# Shaping an antibody against a DUF465 protein

Our target was a DUF465 domain-containing protein from Rhodobacterales. Its site comprised two helical stretches and the loop between them, with hydrophobic patches set among charged side chains.

Target sequence: MWRTLPMAEMMHEIADDFPEFADKLTTMREADTGFAEKLAEYDLLNKKVIEAETREKPTHHFREEALKKKRALLKDEIYTVLSA

Starting antibody Fv: VH: QVQLVQSGAEVKKPGSSVKVSCKASGYFSGIDFYSWVRQAPGQGLEWMGTIIPMLGTANYAQKFQGRVTITADKSTSTAYMELSSLRSEDTAVYYCARANWDQSSDAAFEYWGQGTTVTVSS VL: QSVLTQPPSASGTPGQRVTISCSGSSSNFGDSDFNWYQQLPGTAPKLLIYDNNKRPRGVPDRFSGSKSGTSASLAISGLQSEDEADYYCAADDDSSDTLVFGGGIKLTVL

Co-folded model of the target and the binder:
């Protein structure tokens, strides 16, 4: 079962991390091009982390470390914008 | 447009060092990293090393360990490769390269610099 | 000291399908994805195939890739004279944080 599921169905959406900002996240994604680009970058990065962790695409240790660190930094930046 | 622009050609004496720069311009999403690949005349591609500036670390091919130093300046989006104790067999074109996160994996080099010719002769 | 092995040369005629191979040890490349590069004379390499079988935007679908174990293949269908170039496979070494290029293969279009 798990091996045949699309990666997108296994991905954790950033909105699930910020339920209290769901409306603002939706509004800003459509209204602020820079913010929308940041969200798209987070989604791609999160996909790459999940692919590495599930071994769908095995990744060298230093690359996986960098992916996870960048994801955490982007999440913090997004939170900063949402909480302003 | 995404571009990697390298410093100009160099002629060096054996025993000296060379430092090649690679400046990234345009938008690059994802992780900043720079890989260096060289190609001696009539020979194949040879990976030298990769730096990921956010980790502050570089990994090197065993062949170059001890002679190569790869660094980066995040504020200028520029990477550097310095090769010391040059020999005639170090004559090559030196490329910097990195991935396109939108279309390819982080391990596949879609972007390449124009190459820097380094000639080592006595 | 891992190695990716490619034959030194291959040839074909216009319209033909050709296959170019690349192989490595299972201890170093068993879990690795393979990438392919084309290099025209006097130019920087160009990415043709990544992650075994995926094409970057702008690469025609007559270029295809596959992997079986630690062997990778690049297939070029409908061979054209401009496909005359050097072709390199590349993969990460599973046992280290290093990257390896194959020795390259010169494709001649007759």

All structures and binding effects here were computed, and none was measured. Antibody residues carry HC or LC for heavy or light chain, while unprefixed residues belong to the target. Numbering runs sequentially along each chain.

At the outset, the HC loops lay mainly against the helices, and the LC met the stretch from K57 to R63.

## Round 1: HC F33->A

The modelled interface after HC F33->A was plausibly more stable. Neither side chain at this CDR-H1 position held a steady target contact, so direct contacts did not explain the gain. Removing the ring may have let nearby loops settle differently. This variant became the working design.

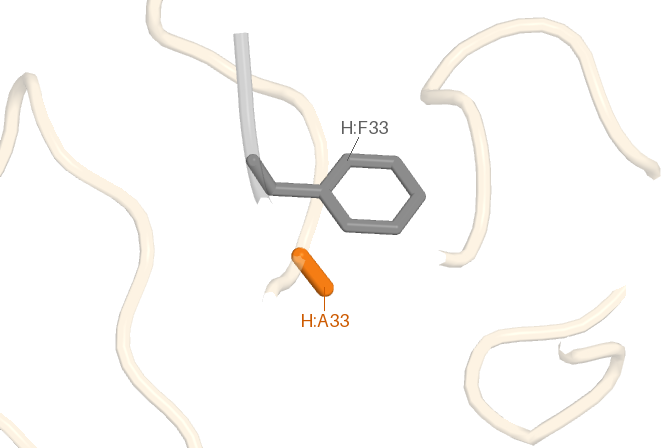
HC F33->A, with the old side chain gray and the new one orange; target residues, blue in close-ups, were too distant to draw. Only one of the repeated predictions is pictured each time, with dashes for its possible hydrogen bonds; a bond that most other predictions lack is treated as absent in the text.

## Round 2: HC G30->D and LC L99->V

With HC G30->D and LC L99->V, recognition was predicted to improve. The glycine had no steady contact in the working design, whereas aspartate formed a salt bridge with K70. The valine only grazed H60, where leucine had made no steady contact. Charge pairing seemed the likelier explanation, though neither substitution was tested alone. Both were carried forward.

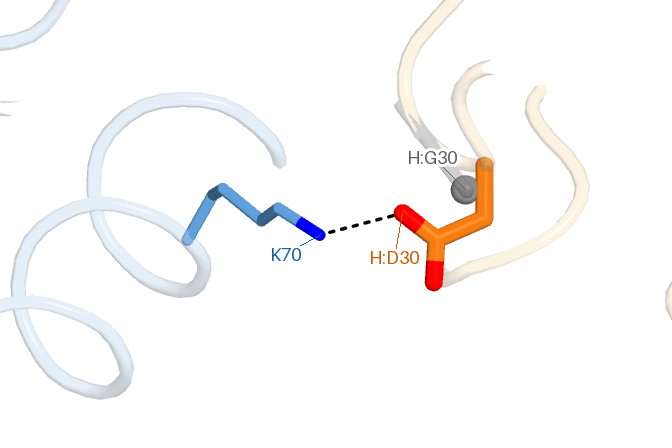
HC G30->D beside target K70.

## Round 3: LC D97->H and LC T98->H

The complex with LC D97->H and LC T98->H was predicted to be looser than the working design's. LC D97 had rested against H60, H61 and F62, hydrogen-bonding to the target backbone; histidine kept only the H60 packing. LC T98's backbone hydrogen bond to H60 also vanished. Neither substitution was kept.

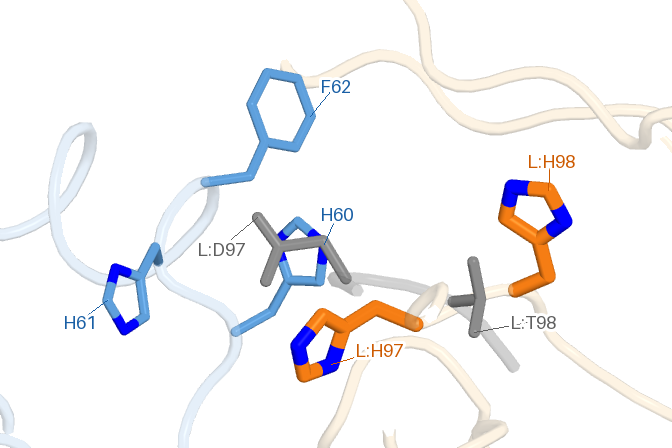
LC D97->H and LC T98->H with target H60, H61 and F62.

## Round 4: HC D30->S and HC A99->Y

Applied to the working design, HC D30->S and HC A99->Y strongly disfavored predicted binding. Serine reduced the K70 salt bridge to a hydrogen bond. Tyrosine found no steady contact where alanine had brushed R63, and nearby HC W101 lost its packing against E41, L44 and L45. The added bulk may have disturbed CDR-H3. The pair was dropped.

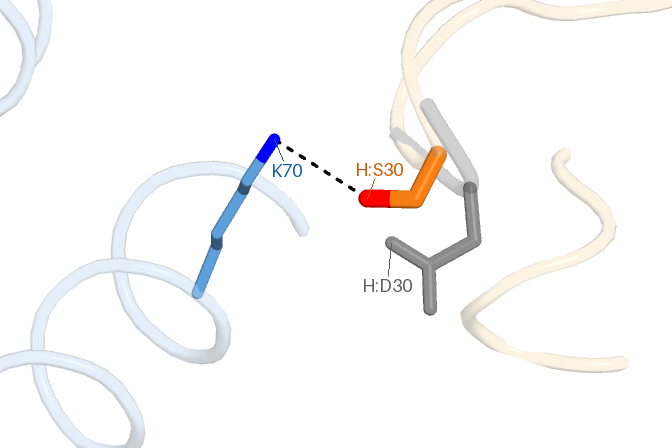
HC D30->S beside target K70.

## Round 5: HC I31->V and LC D31->S

The binder bearing HC I31->V and LC D31->S was expected to engage the target about as tightly as the working design. Valine covered A66 and K70 as isoleucine had, and serine, like aspartate, merely skimmed P58. A smaller aliphatic group apparently sufficed against the helix. The working design stayed unchanged.

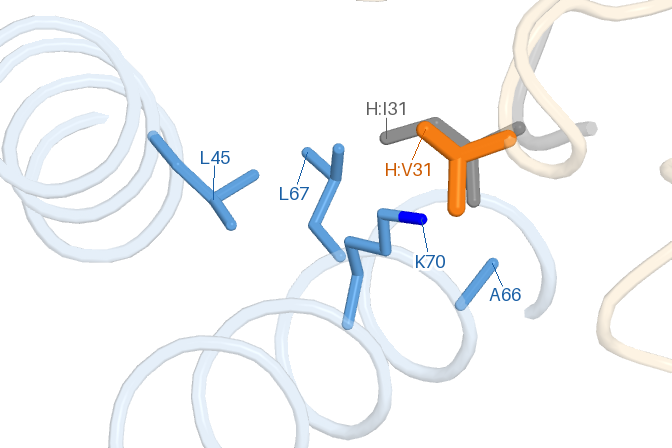
HC I31->V among target L45, A66, L67 and K70.

## Round 6: LC D97->H

After LC D97->H alone, the computed interface was plausibly less stable. Histidine only brushed H60 and H61, giving up the aspartate's packing and its hydrogen bonds to the H61 and F62 backbone. This isolated one substitution from round 3 and suggested that a compact carboxylate suited those backbone amides better than a ring. It was not kept.

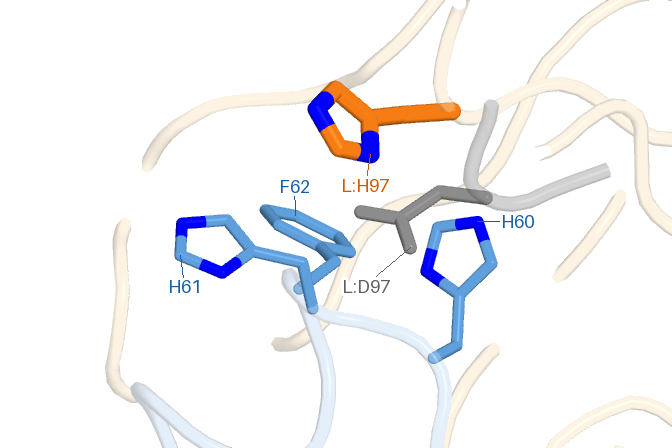
LC D97->H with target H60, H61 and F62.

## Round 7: HC D106->T and LC T98->Q

With HC D106->T and LC T98->Q, recognition was expected to deteriorate. Threonine still lay against H60 and R63 but lost the aspartate's hydrogen bond and salt bridge to them. On the LC, position 98 lost its backbone hydrogen bond to H60, and LC D97 let go of H61. Either substitution could have been responsible, and both were dropped.

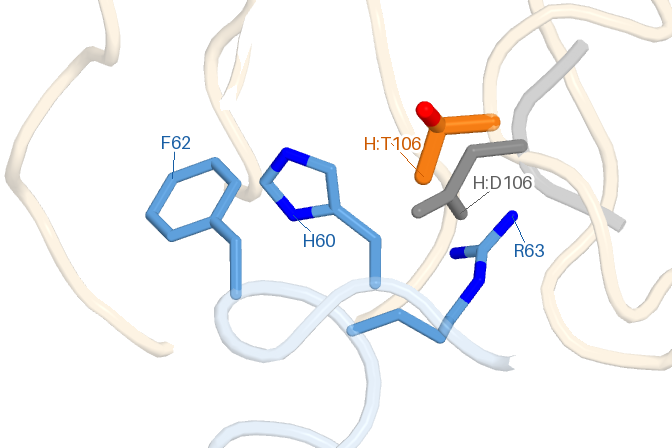
HC D106->T near target H60, F62 and R63.

## Round 8: HC I31->L and HC W101->F

The complex with HC I31->L and HC W101->F was modelled as far looser than the working design's. Leucine retained A66 and K70 and added a backbone hydrogen bond to R63. Phenylalanine kept L44, L45 and L67 but lost the tryptophan's reach to E41 and K48 and its backbone bond to R63. The smaller ring probably covered this broad patch poorly. Neither was retained.

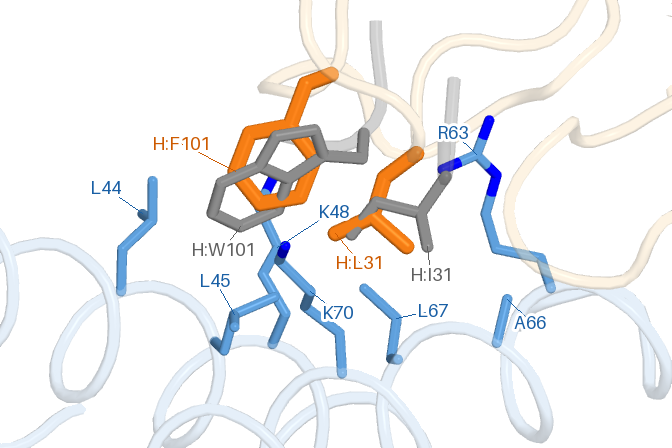
HC W101->F and HC I31->L with target L44, L45, K48, R63, A66, L67 and K70.

## Round 9: HC S105->Y

Applied to the working design, HC S105->Y was roughly neutral for predicted binding. Serine had hardly reached R63; tyrosine lay against K48, K57 and R63 and hydrogen-bonded to E51. These richer contacts did not explain the flat outcome, and the serine stayed.

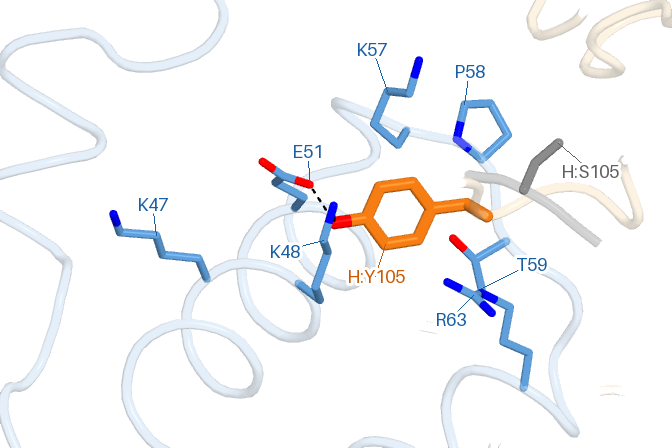
HC S105->Y among target K48, E51, K57 and R63.

## Round 10: HC D102->G and LC D94->N

The binder bearing HC D102->G and LC D94->N was predicted to engage the target more tightly than the working design. Glycine gave up a backbone hydrogen bond to K48, only grazing it and L44. Asparagine kept the packing on T59 and H60 and the bond to the H60 backbone, while exchanging bonds to T59 and H61 for one to the P58 backbone. Unlike aspartate, its side chain can donate a hydrogen bond to a carbonyl, which may have helped. The credit could not be divided, and both entered the working design.

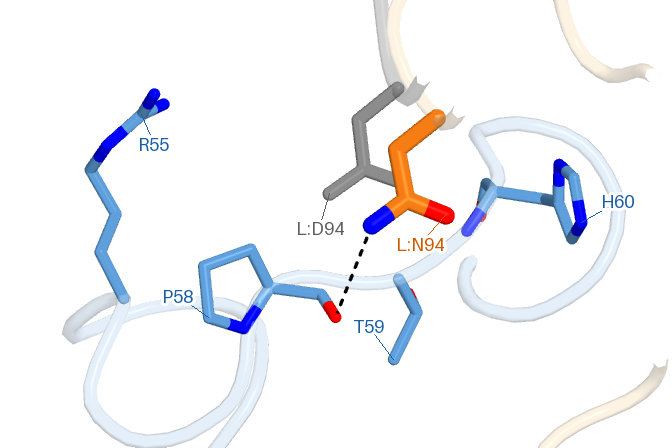
LC D94->N beside target P58, T59 and H60.

## Round 11: HC I52->L and HC W101->Y

The modelled interface after HC I52->L and HC W101->Y was plausibly much less stable. Leucine held F62 and R63 but lost A66. Tyrosine kept only L45 from the tryptophan's patch, and the salt bridge from LC D33 to K57 disappeared. As in round 8, a smaller aromatic seemed a poor replacement for the indole. The pair was discarded.

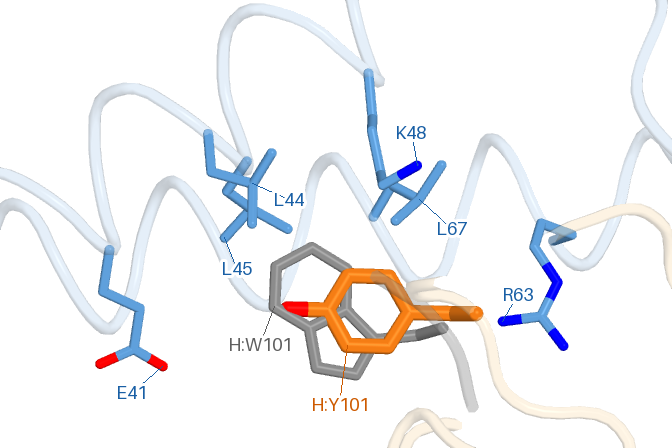
HC W101->Y with target E41, L44, L45, K48 and L67.

## Round 12: HC I31->E and HC L55->W

With HC I31->E and HC L55->W, recognition was predicted to deteriorate sharply. Isoleucine had contacted R63 and K70, while leucine had fitted against F62, E65, A66 and K69. The variant could not be placed reliably on the target, so a buried charge or a crowded ring remained conjecture. Neither substitution was kept.

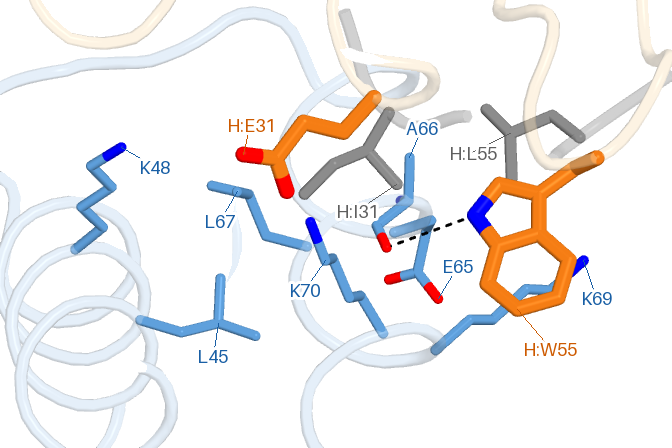
HC L55->W and HC I31->E near target E65, A66, L67, K69 and K70.

## Round 13: HC M54->E and LC D97->T

The complex with HC M54->E and LC D97->T was computed to be much weaker than the working design's. Methionine had lain along K69, K70 and L73, and aspartate had hydrogen-bonded to H60 and H61. No trustworthy arrangement emerged to show new contacts. Glutamate might look attractive beside lysines, but their hydrocarbon stems may have preferred methionine. Both substitutions were dropped.

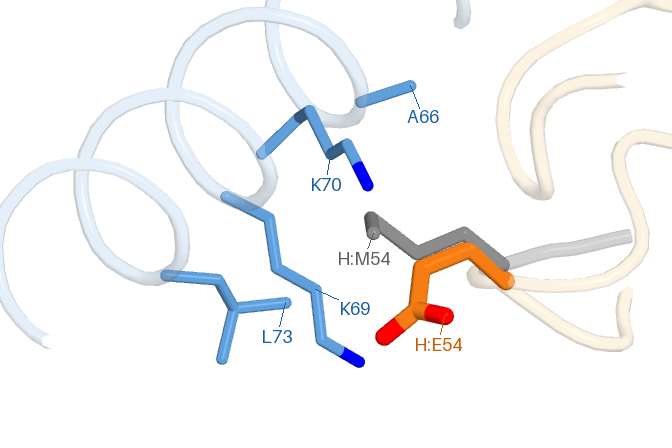
HC M54->E near target A66, K69, K70 and L73.

## Round 14: HC D106->G

Applied to the working design, HC D106->G was predicted to be about binding-neutral. Glycine lost the H60 packing and R63 salt bridge and just brushed T59. New backbone hydrogen bonds, from HC S104 to R63 and HC S105 to T59, perhaps compensated. This cautioned against blaming round 7 on the salt bridge alone. The aspartate stayed.

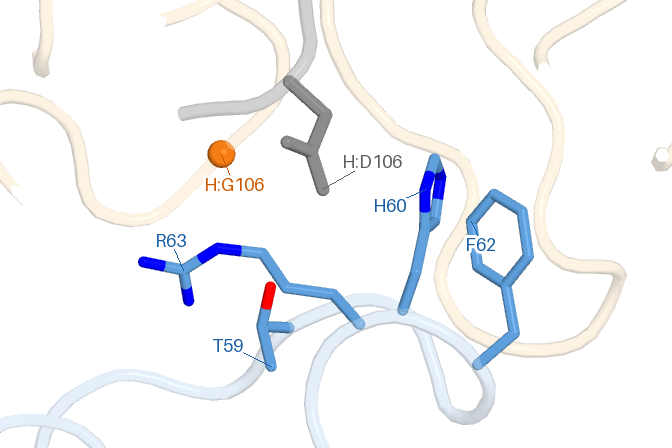
HC D106->G with target T59, H60, F62 and R63.

## Round 15: HC D30->S and HC I31->L

The binder bearing HC D30->S and HC I31->L was expected to hold the target less tightly than the working design. Serine scarcely reached K70, forfeiting the salt bridge, while leucine preserved the isoleucine's contacts and added A66. The lost charge pair was the more evident cause, although HC W101 also slipped off E41. Neither was carried forward.

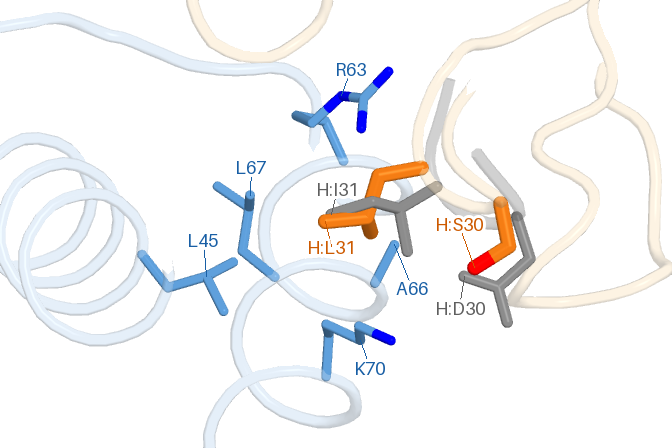
HC I31->L and HC D30->S near target R63, A66 and K70.

## Round 16: LC D33->G and LC T98->A

After LC D33->G and LC T98->A, the computed interface was plausibly far less stable. Glycine lost the K57 salt bridge, and alanine lost a faint touch on H60. LC N94 also lost its bonds to the P58 and H60 backbone. Since the K57 bridge had also vanished in round 14 without evident cost, wider loosening along the loop probably contributed. The pair was set aside.

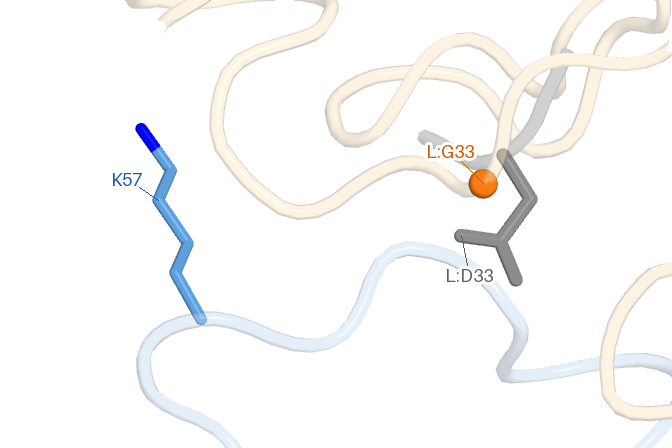
LC D33->G beside target K57.

## Round 17: HC A33->V and HC I52->L

With HC A33->V and HC I52->L, recognition was predicted to continue essentially unaltered. Valine skimmed F62 and R63, where alanine had skimmed only R63, and leucine matched the isoleucine's packing on F62, R63 and A66. That tolerance pointed toward the tryptophan substitution as the main liability in round 11. The working design stood.

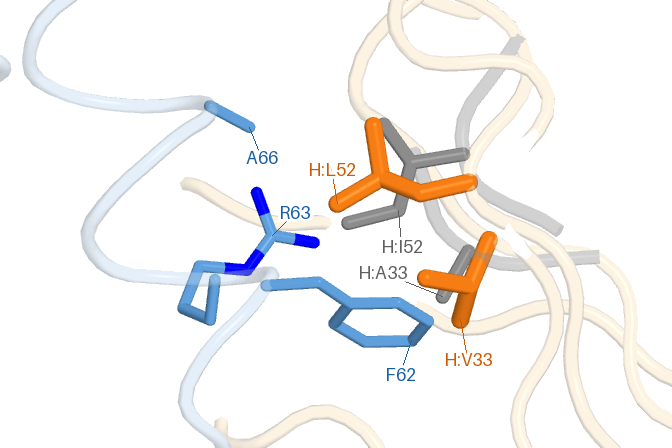
HC I52->L and HC A33->V with target F62, R63 and A66.

## The final design and what the target wanted

The best design overall came from round 10 and carried HC G30->D, HC F33->A, HC D102->G, LC D94->N and LC L99->V. Its predicted binding was far better than the start's, and its interface was modelled with confidence.

Final sequence: VH: QVQLVQSGAEVKKPGSSVKVSCKASGYFSDIDAYSWVRQAPGQGLEWMGTIIPMLGTANYAQKFQGRVTITADKSTSTAYMELSSLRSEDTAVYYCARANWGQSSDAAFEYWGQGTTVTVSS VL: QSVLTQPPSASGTPGQRVTISCSGSSSNFGDSDFNWYQQLPGTAPKLLIYDNNKRPRGVPDRFSGSKSGTSASLAISGLQSEDEADYYCAADDNSSDTVVFGGGIKLTVL

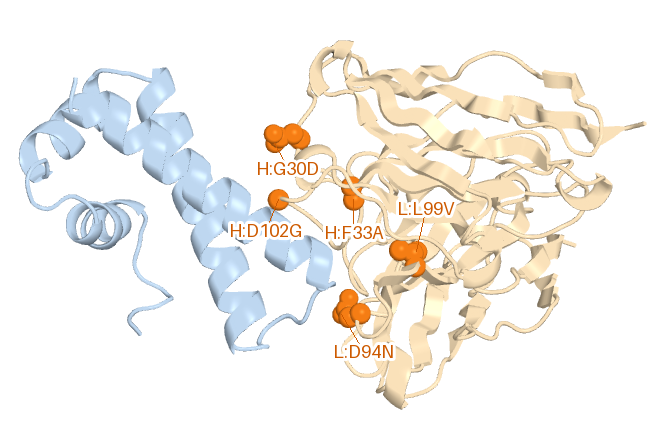
The final complex, with the target pale blue, the binder pale orange and side chains that differ from the start as orange spheres.

Along the helices, the predictions favored hydrophobic coverage: tryptophan at HC 101 across L44, L45 and L67, with medium-sized nonpolar side chains at HC 31, 52, 54 and 55 along the face from F62 to L73. They also favored aspartate at HC 30, facing K70, and a small residue at HC 33.

Along the loop, they favored polar partners: aspartate at LC 97 for H60 and H61, asparagine at LC 94 for the backbone, and aspartates at LC 33 and 51 near K57. Many of these preferences rested on paired substitutions or on contacts alone.

The predictions argued against histidine at LC 97 and, from paired substitutions, against smaller rings at HC 101, bulk at HC 55 or 99, glutamate at HC 31 or 54, and trimming LC 33 and 98 together.